The target was mannose-6-phosphate isomerase from Pseudomonadota.

Target sequence: MLKNFLDAKKQTLAKSHDGTGEYDLFEIWKPADFSSNVDFIDRVVIPPKSSVGYHKHANNEEMYIVLEGQGEMKLNGKKVFIKKGDMILNQPFAEHGLVNNSDCVIDILVIQVSI

Starting minibinder sequence: LREKIRRFRREQDRRLEEMRRIDSKDVEALARAENESRRFVERFARENEGEEVNRAALEALQKLREVVRELQRL

Modelled complex:
């Protein structure tokens, strides 16, 4: 099955995990598309001054792949800077959050797999 | 067999509705509910035979992952 994530429909949502502002969600691959434990593959666009609130995951791995932009994450309590080309893997029961303090969007692919 | 599959689907749907009501901040409860639902589906698939059983089990696991997606995205 072939998809181009540029063709996915935009959904504008707010307050991801009690974060601030809005973000755009583009659902690309859903659980019904997989026989494996992949939960989804989505594209997410985070505008300036928006955030994904700091939160904890259950028994899953979640990866962000930064396609464009830059921002600041908190990973298990530690602040780290992210930029285009970075890949961030959140382990089961780990904590993360993301803030866009820049003047540009952060454009990421998000992949989650349950264990 | 068809009646057994129907009962299996109802029980899985009940488990998933209970899981949706778990506070998403209670990640240990979420993980337990997910594991219990997965084991229930896997036991059904192991104890029964046939293509229809395999499709029902796959569908049930896909529904479980939809709930995880709803609760745990990002």
């Amino acid at each position: 099955m072939l998809k181009n994530f540029l063709d996915a429909k935009k959904q504008t949502l707010a307050k991801s995990h009690d974060g601030t502002g809005e973000y755009d969600l583009f659902e690309i691959w859903k659980p019904a598309d997989f026989s494996s434990n992949v939960d989804f593959i989505d594209r997410v666009v985070i505008p300036p001054k928006s955030s994904v609130g700091y939160h904890k995951h259950a028994n899953n791995e979640e990866m962000y792949i930064v396609l464009e932009g830059q921002g600041e994450m908190k990973l298990n309590g530690k602040k780290v800077f992210i930029k285009k080309g970075d890949m961030i893997l959140n382990q089961p029961f780990a904590e993360h959050g993301l803030v866009n303090n820049s003047d540009c969007v952060i454009d990421i692919l998000v992949i989650q797999v349950s264990i | 067999l068809r009646e057994k599959i129907r009962r299996f689907r109802r029980e899985q749907d009940r488990r998933l509705e209970e899981m949706r009501r778990i506070d998403s901040k209670d990640v240990e409860a979420l993980a337990r509910a997910e594991n219990e639902s997965r084991r229930f589906v896997e036991r059904f698939a192991r104890e029964n035979e046939g293509e229809e059983v395999n499709r029902a089990a796959l569908e049930a696991l896909q529904k479980l992952r939809e709930v995880v997606r709803e609760l745990q995205r990002l």

All structures and binding outcomes described here were computed predictions, and none was tested by experiment.

The first variant carried Gln72→Trp in the binder's third helix. The glutamine had rested against target His57 and Ala58, hydrogen bonding to Asn60 and the Ala58 backbone. With tryptophan in place, the binder was predicted to roughly match the starting design, which remained the template (the best design so far). Trp72 gave up those bonds but formed one to the backbone of target Lys56, which may have offset the loss.

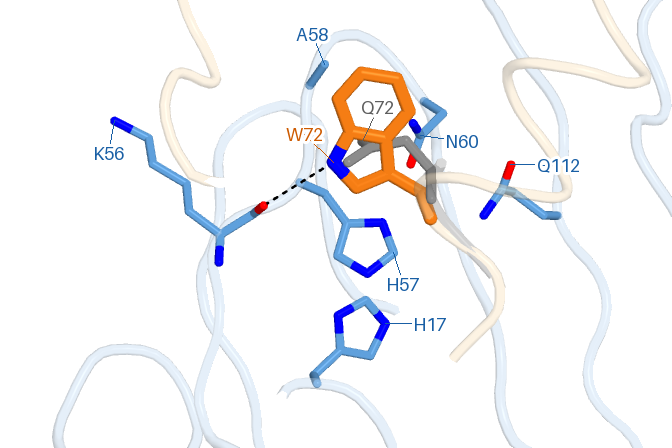
Gln72→Trp near target Lys56, His57, Ala58 and Asn60, with the old side chain in gray, the new one in orange and target residues in blue. These views use one predicted model apiece and draw its polar contacts as dashes; the description keeps to bonds found in a majority of the models.

Leu74→Ile altered the binder's C-terminal residue. The leucine had sat among target Tyr23, Val44, Val52, Tyr64 and Val110, its backbone hydrogen bonded to His55, His57, Glu62, Tyr64 and His96. Relative to the template, the replacement made the predicted interaction weaker. No reliable binding geometry emerged, but branching next to the backbone may have suited this pocket poorly.

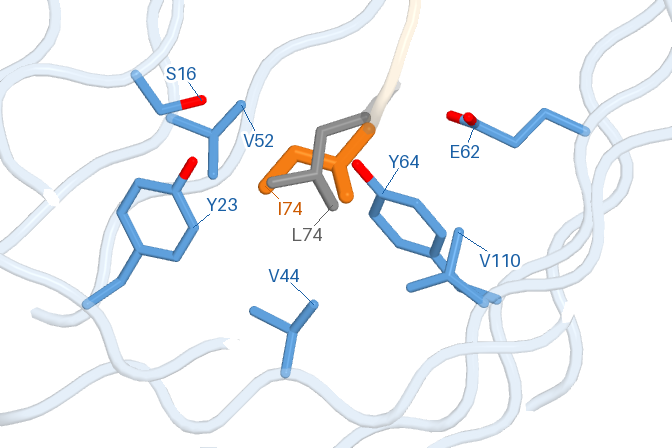
Leu74→Ile among target Tyr23, Val44, Val52, Tyr64 and Val110.

Arg65→Leu replaced a third-helix arginine that had lain against target Pro31, Asn37 and Asp39, hydrogen bonding to Asn37 and the backbones of Phe34, Ser36 and Val38. The replacement weakened predicted binding. The binder could not be placed with confidence, plausibly because a leucine side chain cannot donate hydrogen bonds to this target loop.

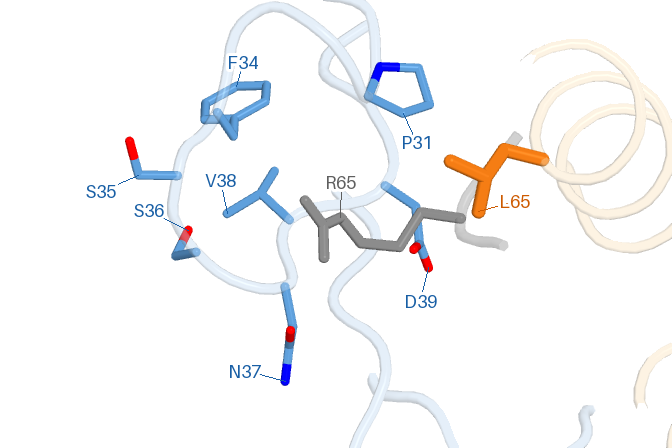
Arg65→Leu beside target Pro31 and the stretch from Phe34 to Asp39.

Leu58→Thr and Gln72→Leu were combined in the third helix, where Leu58 had touched target Ser35 and Gln72 had bonded to Ala58 and Asn60. With both in place, the binder was predicted to underperform the template. Its placement was uncertain, and the effects of the two replacements could not be separated.

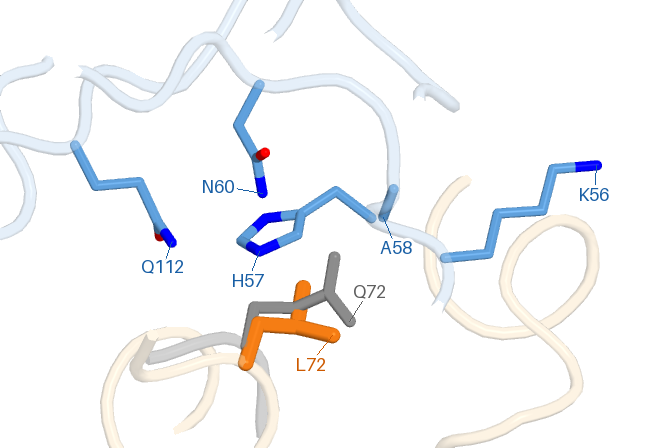
Gln72→Leu near target His57, Ala58, Asn60 and Gln112.

Arg69→Tyr changed a third-helix residue that had formed a salt bridge with target Glu27 and leaned on Pro31 and Phe40. The computed interaction was weaker than that of the template. No dependable model of the complex resulted, although loss of the charge pairing with Glu27 was a likely cause.

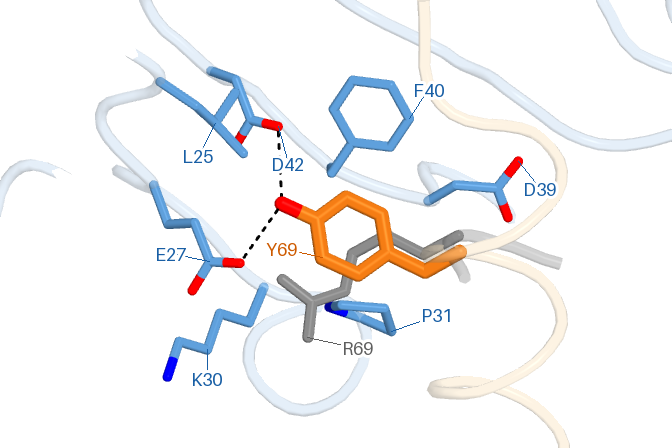
Arg69→Tyr near target Glu27, Pro31, Phe40 and Asp42.

Leu74→Val shortened the binder side chain that had occupied the pocket around target Tyr23, Val44 and Val110. This weakened predicted binding and left the bound arrangement unresolved. Valine branches at the β-carbon, as isoleucine does, suggesting that the pocket needed leucine's shape as well as its hydrophobicity.

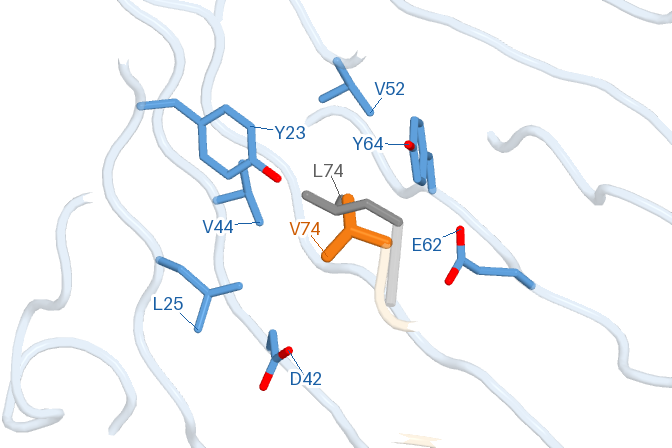
Leu74→Val among target Tyr23, Val44, Val52 and Tyr64.

Arg65→Tyr put an aromatic ring where the binder's arginine had bonded to the target backbone at Phe34, Ser36 and Val38. With tyrosine there, the binder fell short of the template in the prediction and had no trustworthy placement. A hydroxyl probably could not stand in for a guanidinium group, which can reach several carbonyls at once.

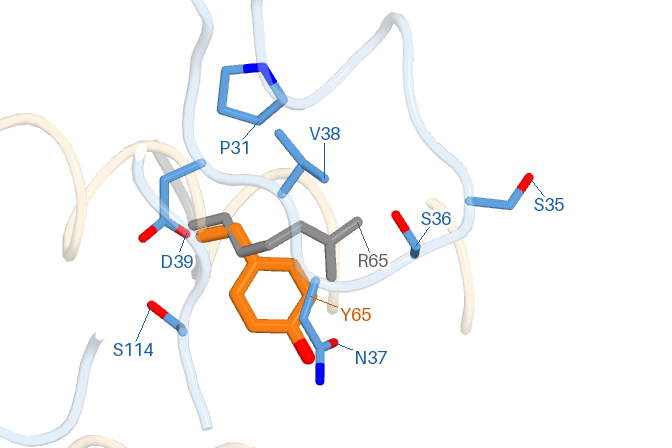
Arg65→Tyr, laid onto the template's pose, near target Pro31, Ser36, Asn37, Val38 and Asp39.

Ala31→Leu, in the binder's second helix, was paired with Leu74→Ile. Ala31 had touched target Phe93, and Leu74 had filled the hydrophobic pocket. Relative to the template, the pair made the modelled interaction weaker, and no contacts could be assigned reliably. Because Leu74→Ile had been unfavorable alone, the result revealed little about position 31.

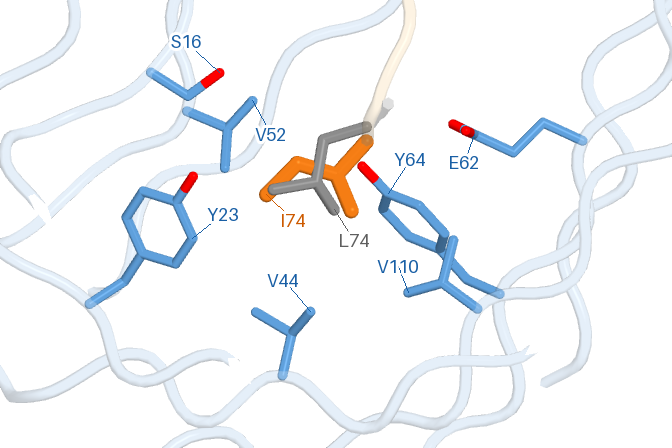
Leu74→Ile in the paired variant, with target Tyr23, Val44, Tyr64 and Val110.

Glu34→Phe replaced a second-helix glutamate that had hydrogen bonded to target Ser114. The replacement greatly improved predicted binding, and this variant became the template. The ring now lay against Ser114, binder Ala31 and Asn35 both engaged target Asn59, and binder Arg65 gained a hydrogen bond to the backbone of target Pro31. Exchanging a carboxylate, which is costly to desolvate, for a nonpolar group may have let the helix settle more favorably.

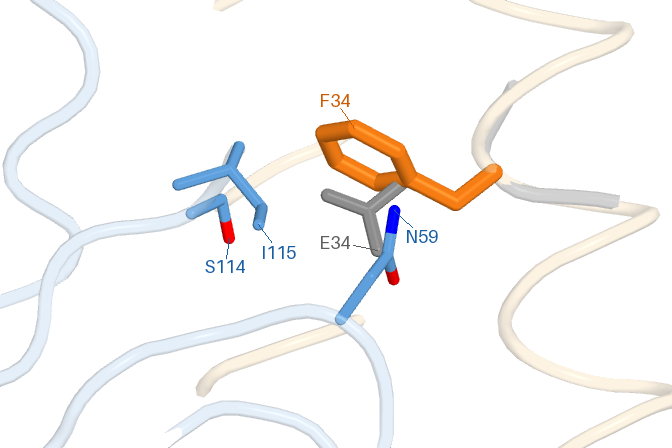
Glu34→Phe near target Asn59, Ser114 and Ile115.

Asn35→Gln and Gln72→Leu were introduced together. Binder Asn35, in the second helix, had hydrogen bonded to target Asn59, and Gln72 to target Ala58 and Asn60. With these replacements, the binder was predicted to perform far below the template. Gln35 bonded instead to the backbone of target Ile115, while Leu72 still touched Ala58 but lacked side-chain hydrogen bonds. Loss of polar anchoring along target Ala58 to Asn60 was a plausible cause, to which either replacement could have contributed.

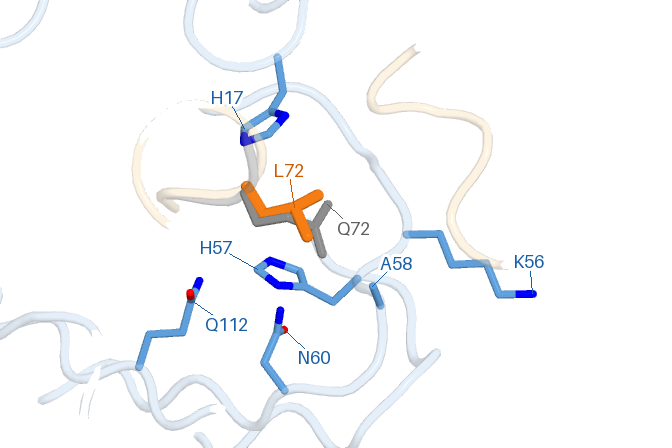
Gln72→Leu beside target Lys56, His57, Ala58 and Asn60.

The next variant combined Ala31→His and Leu74→Phe. The alanine had contacted target Asn59 and Phe93, and the leucine had occupied the pocket. Relative to the template, the predicted interaction was much weaker. His31 kept the same partners, but binder Asn35 lost its bond to Asn59. Phe74 reached target Leu25 while losing Val52, Tyr64 and its backbone bond to His57. The ring may have been too bulky to seat the terminus well, though its effect was not isolated.

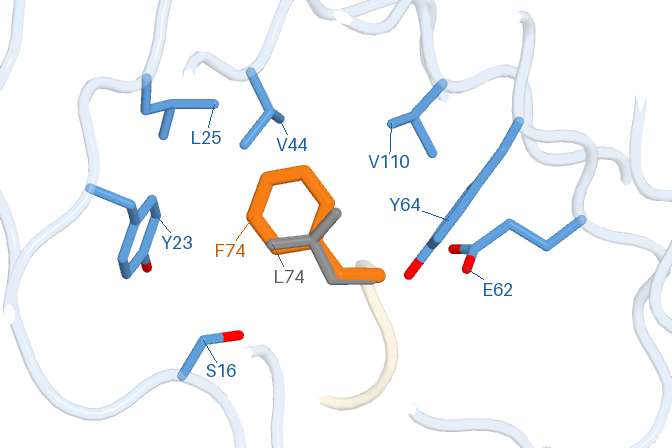
Leu74→Phe among target Tyr23, Leu25, Val44, Tyr64 and Val110.

Leu30→Ile changed a second-helix residue that had only grazed target Ala58. It had essentially no effect on predicted binding and was not retained. Ile30 made fuller contact with Ala58 while binder Val27 lost contact with target Phe93, perhaps an even trade.

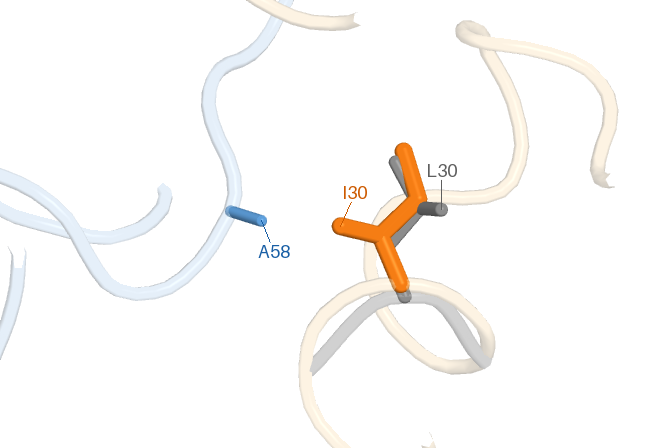
Leu30→Ile beside target Ala58.

Leu64→Asn altered a third-helix position with no persistent contact with the target. With asparagine in place, the binder was predicted to outperform the template, and it became the new one. Asn64 likewise made no lasting contact, although binder Leu30 now rested on target Ala58. The contacts did not clearly explain the gain.

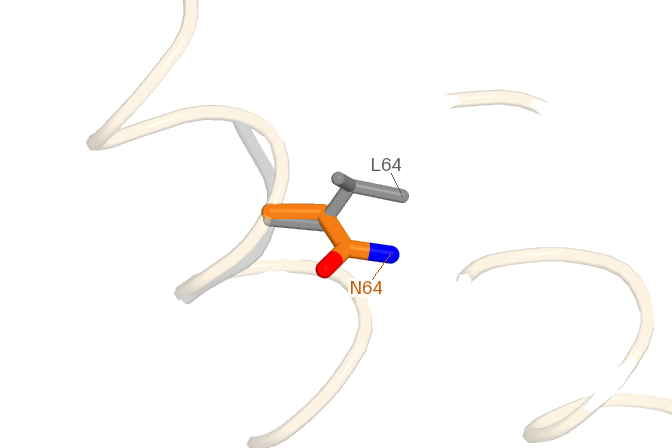
Leu64→Asn, with no target residue close enough to be drawn.

Arg73→Lys modified the binder's C-terminal loop, where arginine had formed salt bridges with target Glu27 and Asp42 and lain against Leu25 and Phe40. Relative to the template, it made the computed interaction much weaker. Lys73 kept the Phe40 contact and a backbone bond to target His17 but neither salt bridge, and binder Arg69 paired with Asp42 instead. Charge alone appeared insufficient, probably because spanning the two carboxylates required arginine's longer, broader side chain.

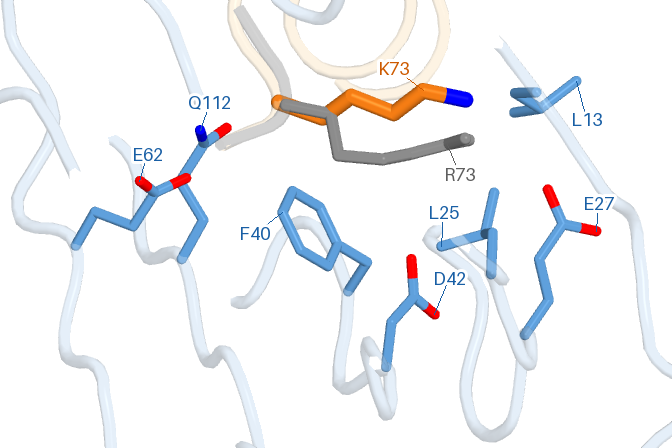
Arg73→Lys near target Leu25, Glu27, Phe40 and Asp42.

Lys63→Ala was tested with Leu74→Ile. Lys63, in the third helix, had no consistent target partner, whereas Leu74 had filled the pocket. The pair greatly weakened predicted binding. Ala63 also lacked a partner, and Ile74 kept the backbone hydrogen bonds but no longer touched target Val110. A poorer pocket fit would agree with the earlier isoleucine variants, although a contribution from Ala63 could not be excluded.

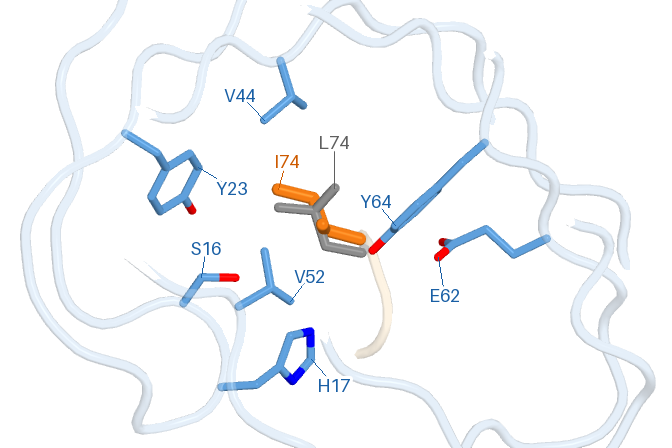
Leu74→Ile with target Tyr23, Val44, Val52, Glu62 and Tyr64.

Phe34→Met was combined with Gln72→Asn. Binder Phe34 had rested on target Ser114, and Gln72 had engaged target His57, Ala58, Asn60 and Gln112. With both in place, the binder was predicted to outperform the template, and both were retained. Met34 only brushed target Asn59 and Ser114. Asn72 kept the glutamine's hydrogen bonds, added one to the backbone of target Lys56, and bonded through its own backbone to His57. The shorter amide may have fitted this segment better, but neither replacement was tested alone.

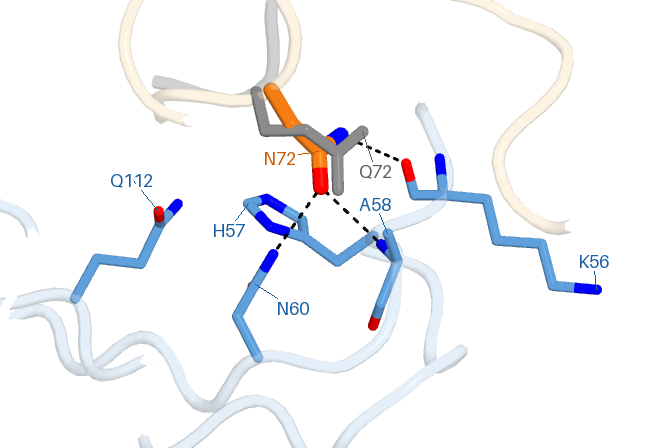
Gln72→Asn near target Lys56, His57, Ala58, Asn60 and Gln112.

This last variant was the best overall. It differed from the starting design by Glu34→Met, Leu64→Asn and Gln72→Asn, and was predicted to bind far better, with a confidently modelled interface.

Final sequence: LREKIRRFRREQDRRLEEMRRIDSKDVEALARAMNESRRFVERFARENEGEEVNRAALEALQKNREVVRELNRL

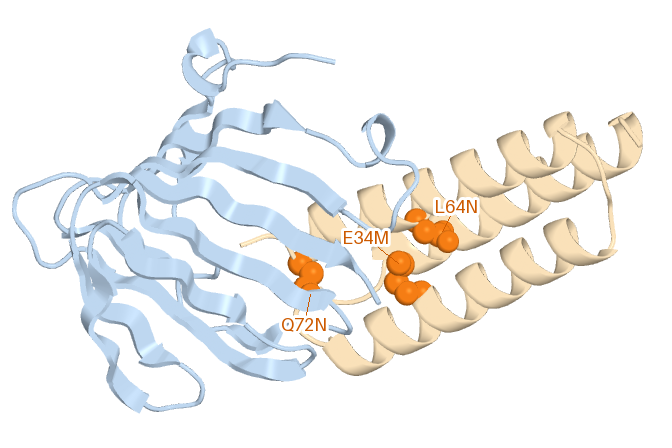
The final complex, with the target in pale blue, the binder in pale orange and the side chains that differ from the start as orange spheres.

Overall, the predictions favored a binder anchored by its third helix and C-terminus. They favored leucine at position 74, with its side chain against target Tyr23, Val44 and Val110 and its backbone bonded to His55, Glu62, Tyr64 and His96. Arginine was preferred at position 65 for the target backbone between Pro31 and Val38, at 69 for target Glu27, and at 73 for both Glu27 and Asp42. Position 72 appeared to suit a side chain that could donate a hydrogen bond to the target backbone at Lys56 or Ala58, with asparagine present in the best design. In the second helix, the predictions favored a nonpolar residue over glutamate at position 34, in designs that kept Ala31 and Asn35 against target Asn59. Asparagine was also preferred to leucine at binder position 64, for unclear reasons.

The predictions disfavored isoleucine or valine at position 74 and every tested substitute for the interface arginines, including lysine at 73. Phenylalanine at 74 and leucine at 72 also warranted caution, although each was seen only alongside another replacement.